Nanobody recognition of a DUF1830 domain

The starting design is a nanobody modeled against a DUF1830 domain-containing protein from Nodosilinea, with its binding loops spread over the target's strands and a short helix.

Target sequence: MAYILSLLATESPTKSTPPLLCYHINDTCTTQIVRVMRASVCHFERIIFAGERILFEAFPDSYLEISSSLLGETLTSQIACRLLQVSEWAEA

Starting nanobody: QVQLQESGGGLVQAGGSLRLSCAASGNTSRINFMGWYRQAPGKEREFVAGIIRAGFIFYADSVKGRFTISRDNAKNTVYLQMNSLKPEDTAVYYCAVYADLGDDPYESARYWGQGTQVTVSS

Here is the predicted structure of the unmutated complex.
Amino acid sequence: MAYILSLLATESPTKSTPPLLCYHINDTCTTQIVRVMRASVCHFERIIFAGERILFEAFPDSYLEISSSLLGETLTSQIACRLLQVSEWAEA
Amino acid sequence: QVQLQESGGGLVQAGGSLRLSCAASGNTSRINFMGWYRQAPGKEREFVAGIIRAGFIFYADSVKGRFTISRDNAKNTVYLQMNSLKPEDTAVYYCAVYADLGDDPYESARYWGQGTQVTVSS
Repeated sequence: MAYILSLLATESPTKSTPPLLCYHINDTCTTQIVRVMRASVCHFERIIFAGERILFEAFPDSYLEISSSLLGETLTSQIACRLLQVSEWAEA
Repeated sequence: QVQLQESGGGLVQAGGSLRLSCAASGNTSRINFMGWYRQAPGKEREFVAGIIRAGFIFYADSVKGRFTISRDNAKNTVYLQMNSLKPEDTAVYYCAVYADLGDDPYESARYWGQGTQVTVSS
């Protein structure tokens, strides 16, 4: 199982506006294409194989677009990056 | 609210090893990530390795198999063991911590260390 990490370009240490730190796992059996989107602009794209995890930085108003292909169909879903923060736990 | 103390940098020949340490102090109970970034002159700062609170570990592709990150939870300390160093690993290495702020789960803070120079000569 491989860990794949891609980060947005980091800012100067003197910047006061930090990005969100986000986490995603492909817990499906299919390969995913994952895109970090902001206002319909793709800032980052990765191919995420089954069982792989990605740690990434995102602006607070970003969303993650997850695309996979099943039986010739492209299935796409979106989730706000605020919901993917490492501080968020799936089960309360 | 979180203070970081880095150590372990220096000058080493290619193929050598170094171990970096970063100890967190202050309000450490809300830390959800500890890790390392690096910045070479004229380049953007890039992720190197990190550990999230759940225990999963992440590496940049350029360091996989050569660098090992570990954490001592009792000391709130993260370590970066750097083996098989190459001249392209030359950079200032920064410890980074993300921690939640207050009661708002969507507000977090990122803390940087002062940076420690790693220089790999050929």

Numbering is sequential along each chain and follows no antibody scheme. The binder's Phe33 in CDR1 and Ile52, Phe56 and Phe58 in CDR2 cover a largely nonpolar patch around target Leu21, Tyr23 and Leu55. In CDR3, Tyr98 and Arg110 engage target Glu57, while Tyr106 rests against Arg82 and Leu83 of the target's helix.

All structures and outcomes here are computed rather than measured. Each mutant is made from the baseline, the best design so far, and its mutations are kept only if it improves on that design.

1. After Ile57Leu + Asp100Ser, the binder is predicted to show about the same affinity as the baseline. Ser100 gains a hydrogen bond to target Glu88, and framework Phe47 meets target Ser6, while position 57 stays peripheral. The added contacts bring no clear benefit, so the starting design stands.

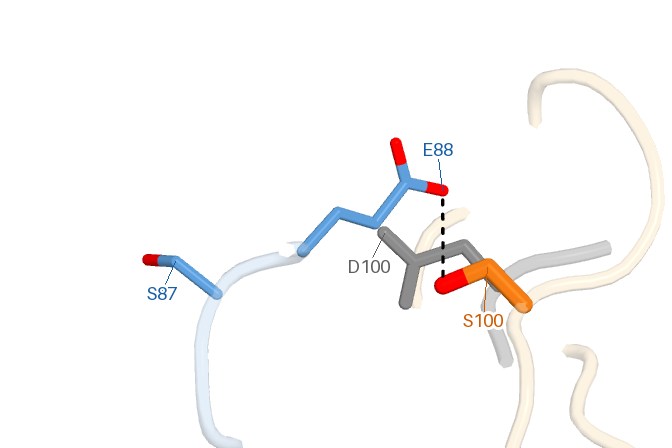
Asp100Ser, with the old side chain in gray, the new one in orange, and target Ser87 and Glu88 in blue. The close-ups each come from a single predicted structure, whose polar contacts are dashed; only those that persist from model to model count as bonds in the text.

2. The Phe33Met + Arg53Asp + Phe58Tyr mutant is computed to bind less well than the baseline. It has no reliable pose. The binder's Arg53 only grazes the target in the baseline, whereas both phenylalanines lie against target Leu55 and its neighbors, so disturbed nonpolar packing is the likelier cause.

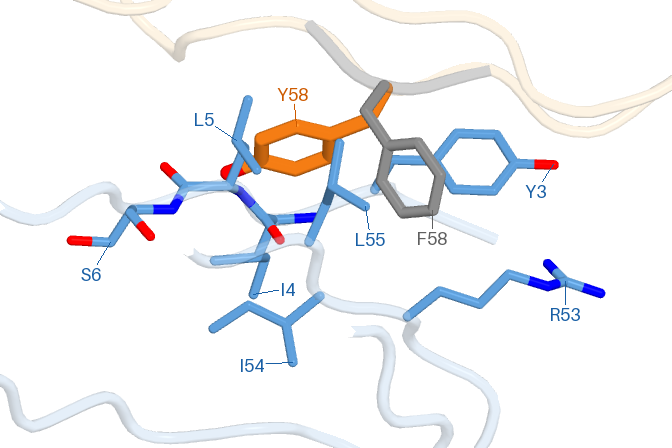
Phe58Tyr laid onto the baseline pose, with target Tyr3, Arg53, Ile54 and Leu55.

3. Tyr59Arg + Tyr98Asp + Tyr106Ile is predicted to leave the nanobody a poorer binder. Its placement is uncertain, so only the old contacts offer clues. Asp98 would remove a ring from target Leu21 and put a negative charge near target Glu57, and Ile106 may fit the helix less well than tyrosine.

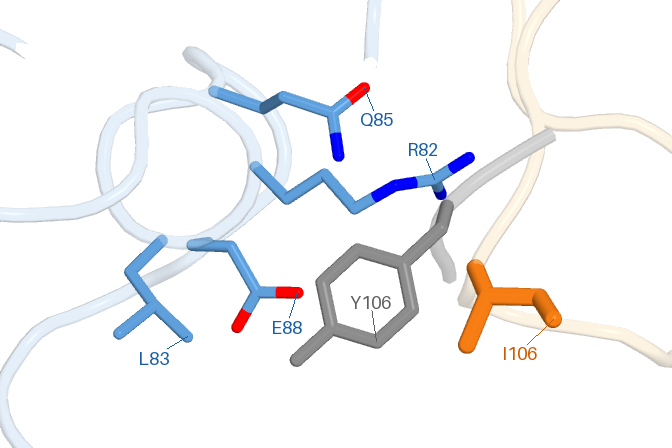
Tyr106Ile laid onto the baseline pose, with target Arg82, Leu83 and Gln85.

4. When Phe56Asp + Arg110Trp is modeled, the complex is greatly stabilized. Asp56 replaces aromatic packing with a hydrogen bond to target Tyr23 and a salt bridge to target Arg53. Trp110 gives up the arginine's salt bridge to target Glu57, but covers target Leu21 and hydrogen-bonds to the backbone of target Pro19, a dual role that suits an indole. The pose shifts, and binder Tyr98 trades its bond with target Glu57 for one to the backbone of target Leu21. Both mutations enter the baseline.

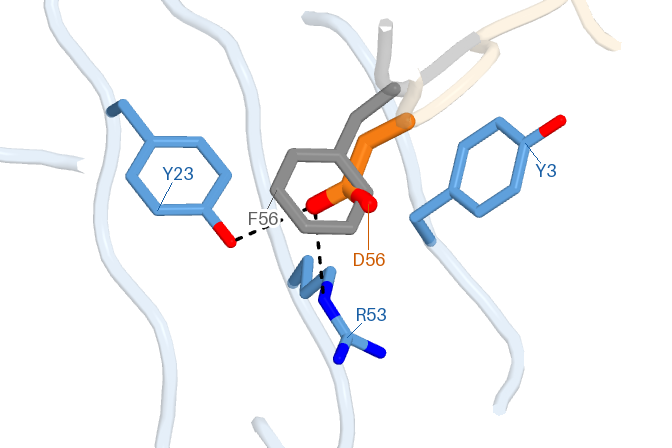
Phe56Asp beside target Tyr3, Tyr23 and Arg53.

5. If the binder undergoes Phe58Asp + Tyr98Ile, the complex is expected to form far less readily. No dependable pose emerges. Aspartate would put a charge where Phe58 covers target Tyr23, Ile54 and Leu55, and an isoleucine side chain cannot supply hydrogen bonds like those from Tyr98 to target Leu21 and Gln85.

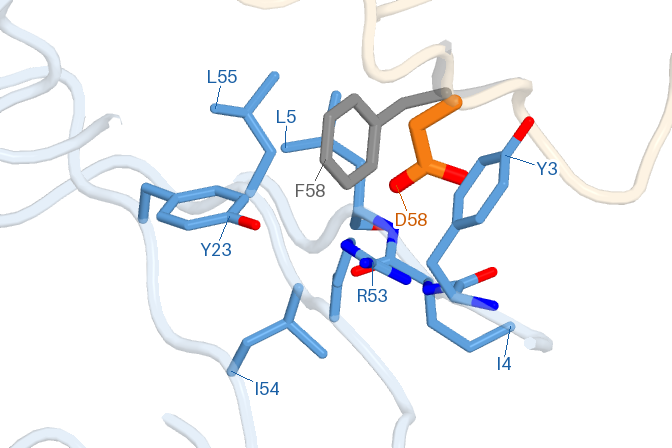
Phe58Asp laid onto the baseline pose, with target Tyr23, Arg53, Ile54 and Leu55.

6. The Met34Arg + Ser108Tyr mutant is computed to bind better than the baseline. Where Ser108 merely brushes target Gln85, Tyr108 lies on target Pro18 and Leu20 and hydrogen-bonds to the proline's backbone. The pose shifts, costing some framework packing and a salt bridge from binder Arg30 to target Glu88. Position 34 has no lasting contact before or after, so the tyrosine is the likelier contributor, although it is not tested alone. Both are carried forward.

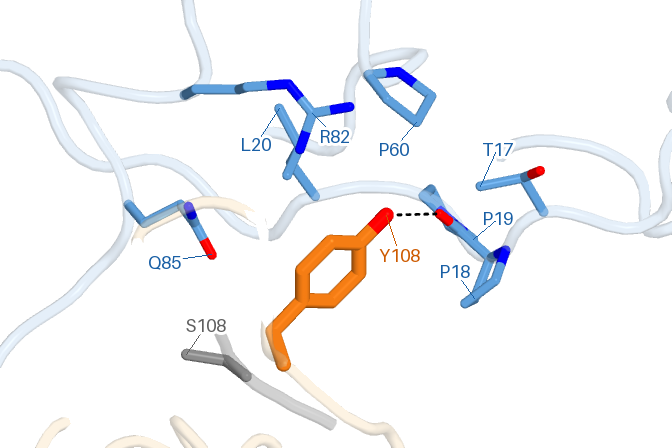
Ser108Tyr beside target Pro18, Pro19, Leu20 and Gln85.

7. After Ala54Asn + Tyr98Ser, the binder is predicted to show a large loss in affinity. Tyr98 spans target Leu20, Leu21 and Val86, but the small serine holds none of them, and the pose shifts. Asn54 also loosens the alanine's contact with target Glu91. New contacts from binder Tyr108 apparently cannot compensate.

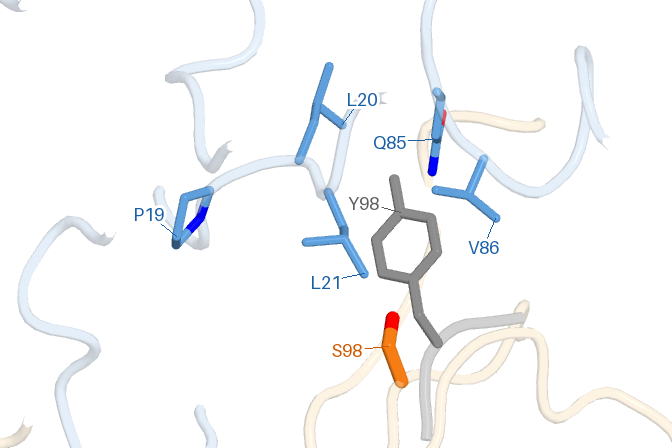
Tyr98Ser beside target Leu20, Leu21, Gln85 and Val86.

8. Tyr59Leu + Tyr108Leu is predicted to leave the nanobody a weaker binder. Leu108 settles against target Gln85, abandoning the tyrosine's packing on target Pro18 and Leu20 and its backbone hydrogen bond. Position 59 remains marginal, which suggests that nonpolar character alone is insufficient at 108.

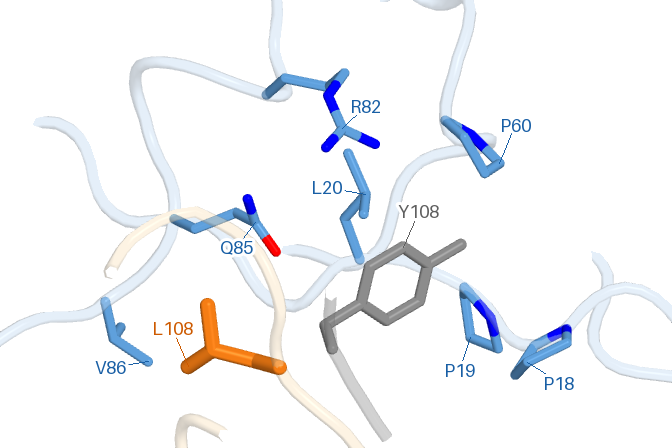
Tyr108Leu beside target Pro18, Leu20 and Gln85.

9. When Tyr98Arg + Tyr108Ser is modeled, the complex is strongly destabilized. In a shifted pose, Arg98 still reaches target Leu21 and Gln85 and bonds to the backbone of target Pro19, but Ser108 makes no stable contact. Neither position now covers target Leu20, and polar bonds seem a poor substitute for that packing.

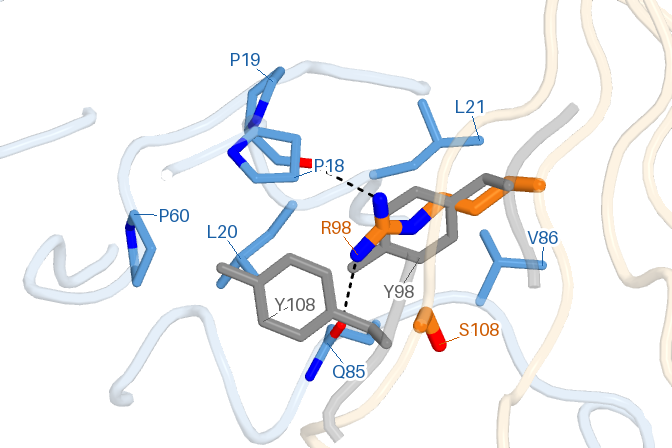
Tyr98Arg + Tyr108Ser beside target Pro18, Pro19, Leu20, Leu21 and Gln85.

10. With Asn32Asp + Phe58Val + Tyr98Lys, the complex is expected to form much less readily. The mutant cannot be placed with confidence. It lacks two central aromatic rings, and Asp32 may repel target Glu88, whose backbone the asparagine binds in the baseline. These effects cannot be separated.

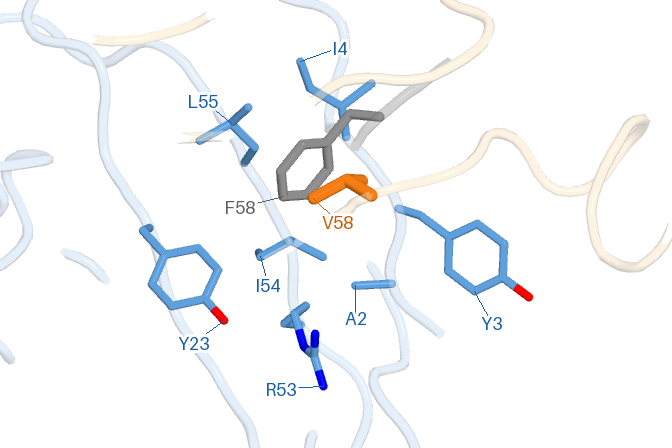
Phe58Val beside target Ile4, Tyr23, Arg53, Ile54 and Leu55.

11. After Ala54Ser + Trp110Arg, the binder is predicted to lose affinity. The restored Arg110 forms salt bridges with target Glu11 and Glu57 but leaves target Leu21, and binder Tyr98 loses its bond to that leucine's backbone. Ser54 also releases target Glu91. Charge pairing at 110 appears to be worth less than the tryptophan's fit.

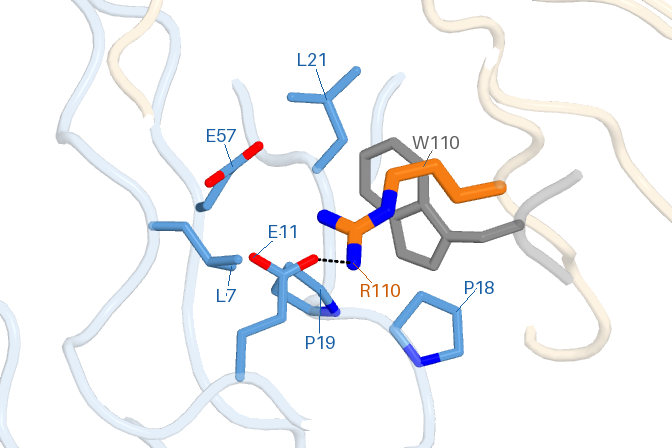
Trp110Arg beside target Glu11, Pro18, Pro19, Leu21 and Glu57.

12. The Phe33Asp + Phe58Gly mutant is computed to bind far worse than the baseline. It yields no trustworthy pose. Asp33 would bring a carboxylate against target Leu21 and Leu55, while Gly58 removes the neighboring ring altogether, probably stripping the interface of much of its nonpolar core.

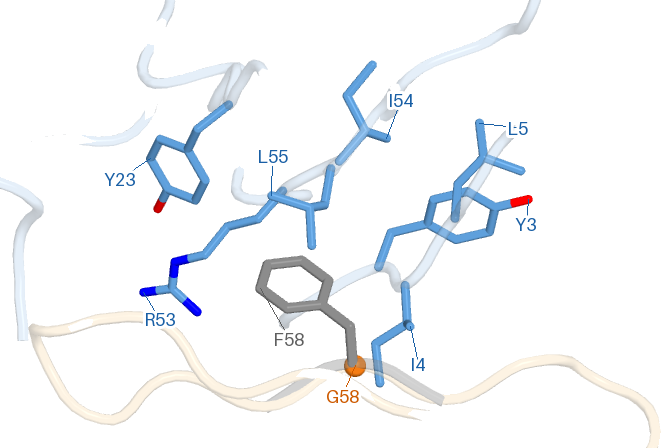
Phe58Gly laid onto the baseline pose, with target Ile4, Tyr23, Ile54 and Leu55.

13. Ala54Pro + Trp110Arg is predicted to leave the nanobody a much poorer binder. Arg110 again pairs with target Glu11 and Glu57, but now the pose shifts and binder Tyr98 loses its hydrogen bonds to both target Leu21 and Gln85. Since this mutant differs from mutant 11 only at 54, the larger loss points to proline, which may strain CDR2.

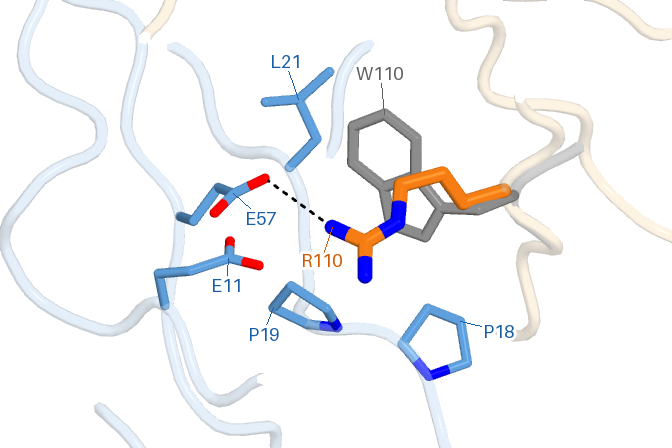
Trp110Arg with target Glu11, Pro19, Leu21 and Glu57.

14. When Tyr98Arg + Trp110Arg is modeled, the complex is severely destabilized. Arg98 retains target Leu21, Gln85 and Val86, and Arg110 pairs with target Glu57, yet neither reproduces the aromatic residues' bonds to the target backbone. Binder Asn32 also loses its packing on target Val86 and Ser87.

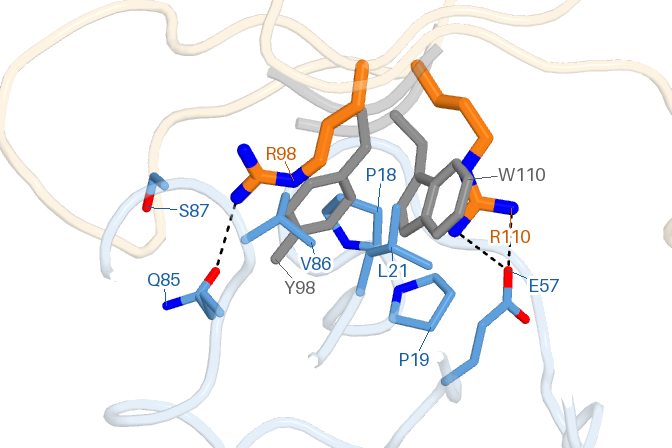
Tyr98Arg + Trp110Arg beside target Pro19, Leu21, Glu57, Gln85 and Val86.

15. If the binder undergoes Ala54Lys + Asp100Ser + Glu107Gly, the complex is expected to form more readily. Lys54 exchanges the alanine's contact with target Glu91 for packing on target Tyr23 and Ala90, and hydrogen-bonds to that tyrosine. Ser100 bonds to target Glu88, while position 107 stays out of steady contact. Shedding negative charge may also suit this acidic end of the target. Asp100Ser brings no evident gain in mutant 1, but credit here remains shared, and all three join the baseline.

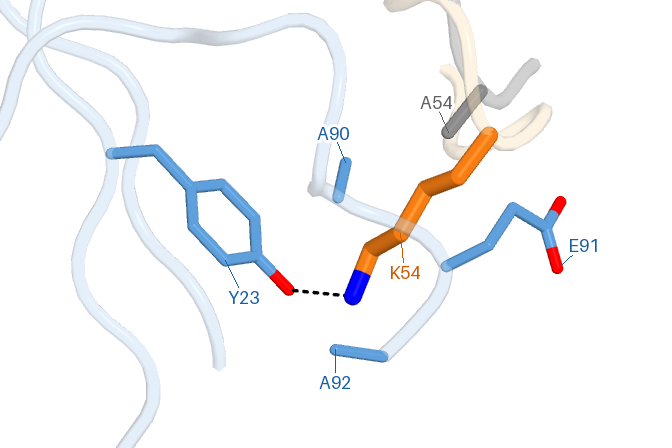
Ala54Lys beside target Tyr23, Ala90 and Glu91.

16. After Arg30Tyr + Tyr98Met, the binder is predicted to show a steep drop in affinity. Met98 keeps packing on target Leu21 and Val86 but loses target Leu20 and the tyrosine's hydrogen bonds. Tyr30 forfeits the salt bridge to target Glu88 that Arg30 makes in this baseline. Either loss could matter.

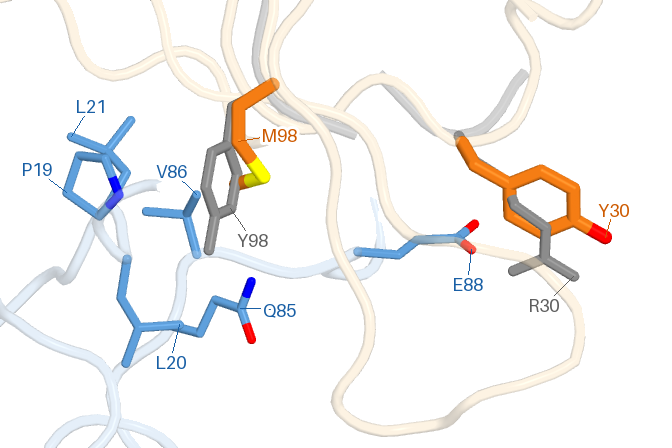
Arg30Tyr + Tyr98Met beside target Leu20, Leu21, Gln85, Val86 and Glu88.

17. The Ile57Pro + Trp110Asp mutant is computed to bind far more weakly. Its pose is unresolved. Aspartate cannot cover target Pro18 and Leu21 as tryptophan does, and may be repelled by nearby target Glu57. Proline at the peripheral position 57 could also distort the binder's backbone.

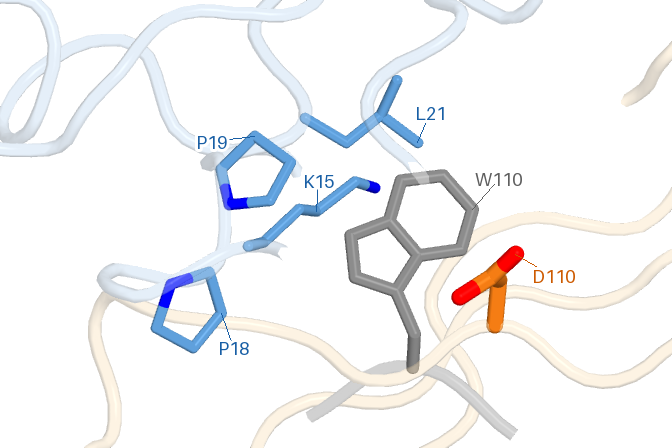
Trp110Asp beside target Lys15, Pro18, Pro19 and Leu21.

18. Ile57Thr + Tyr106Phe is predicted to leave binding essentially unchanged. Phe106 preserves the packing on target Arg82 and Leu83 and the main-chain bond to target Gln85, so the hydroxyl appears dispensable. Thr57, like isoleucine, only skims target Ala2. Neither mutation is kept.

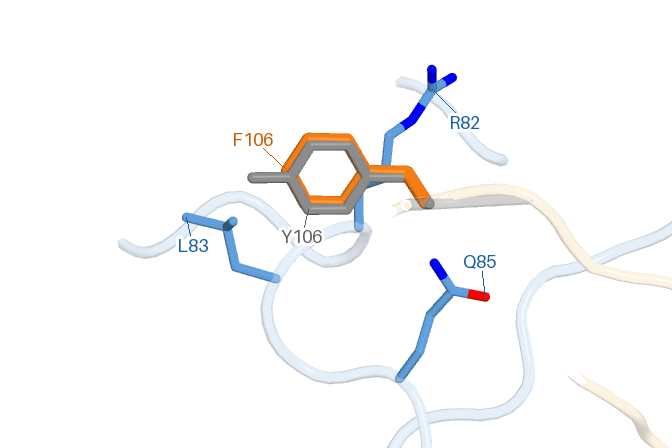
Tyr106Phe beside target Arg82, Leu83 and Gln85.

The best design overall is mutant 15, which carries Met34Arg + Ala54Lys + Phe56Asp + Asp100Ser + Glu107Gly + Ser108Tyr + Arg110Trp. It is predicted to bind far better than the starting design, and its interface is modeled with confidence.

Final nanobody: QVQLQESGGGLVQAGGSLRLSCAASGNTSRINFRGWYRQAPGKEREFVAGIIRKGDIFYADSVKGRFTISRDNAKNTVYLQMNSLKPEDTAVYYCAVYASLGDDPYGYAWYWGQGTQVTVSS

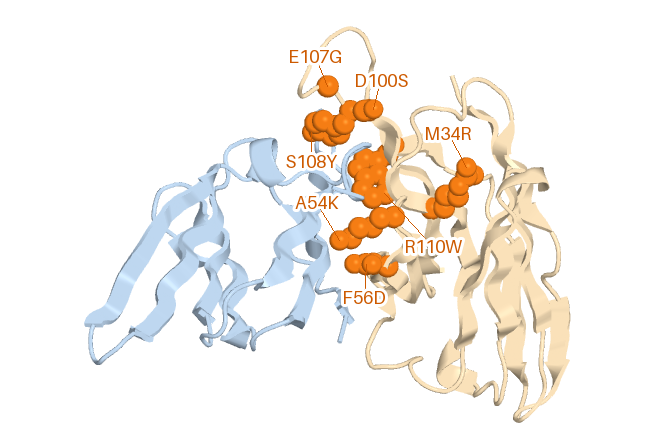
The final complex, with the target in pale blue, the binder in pale orange and the mutated side chains as orange spheres.

For this target, the predictions favor an aromatic core with polar partners at its rim. Binder Phe33 and Phe58 cover the strand surface around target Leu21, Tyr23 and Leu55. Binder Tyr98, Tyr108 and Trp110 grip the target from Pro18 to Leu21, each combining a broad ring with a hydrogen bond to exposed backbone. Every mutant that replaces one of these five fares worse, although always with another mutation alongside.

At the rim, the models favor an acid at binder position 56 facing target Arg53, a long hydrogen-bond donor at 54 reaching target Tyr23, and Arg30 and Ser100 beside target Glu88. Binder position 106 accepts tyrosine or phenylalanine, and 57 tolerates leucine or threonine. The predictions argue against small or charged residues in the aromatic core, aliphatic substitutes for the hydrogen-bonding rings, proline at 54 or 57, and trading Trp110 for salt bridges.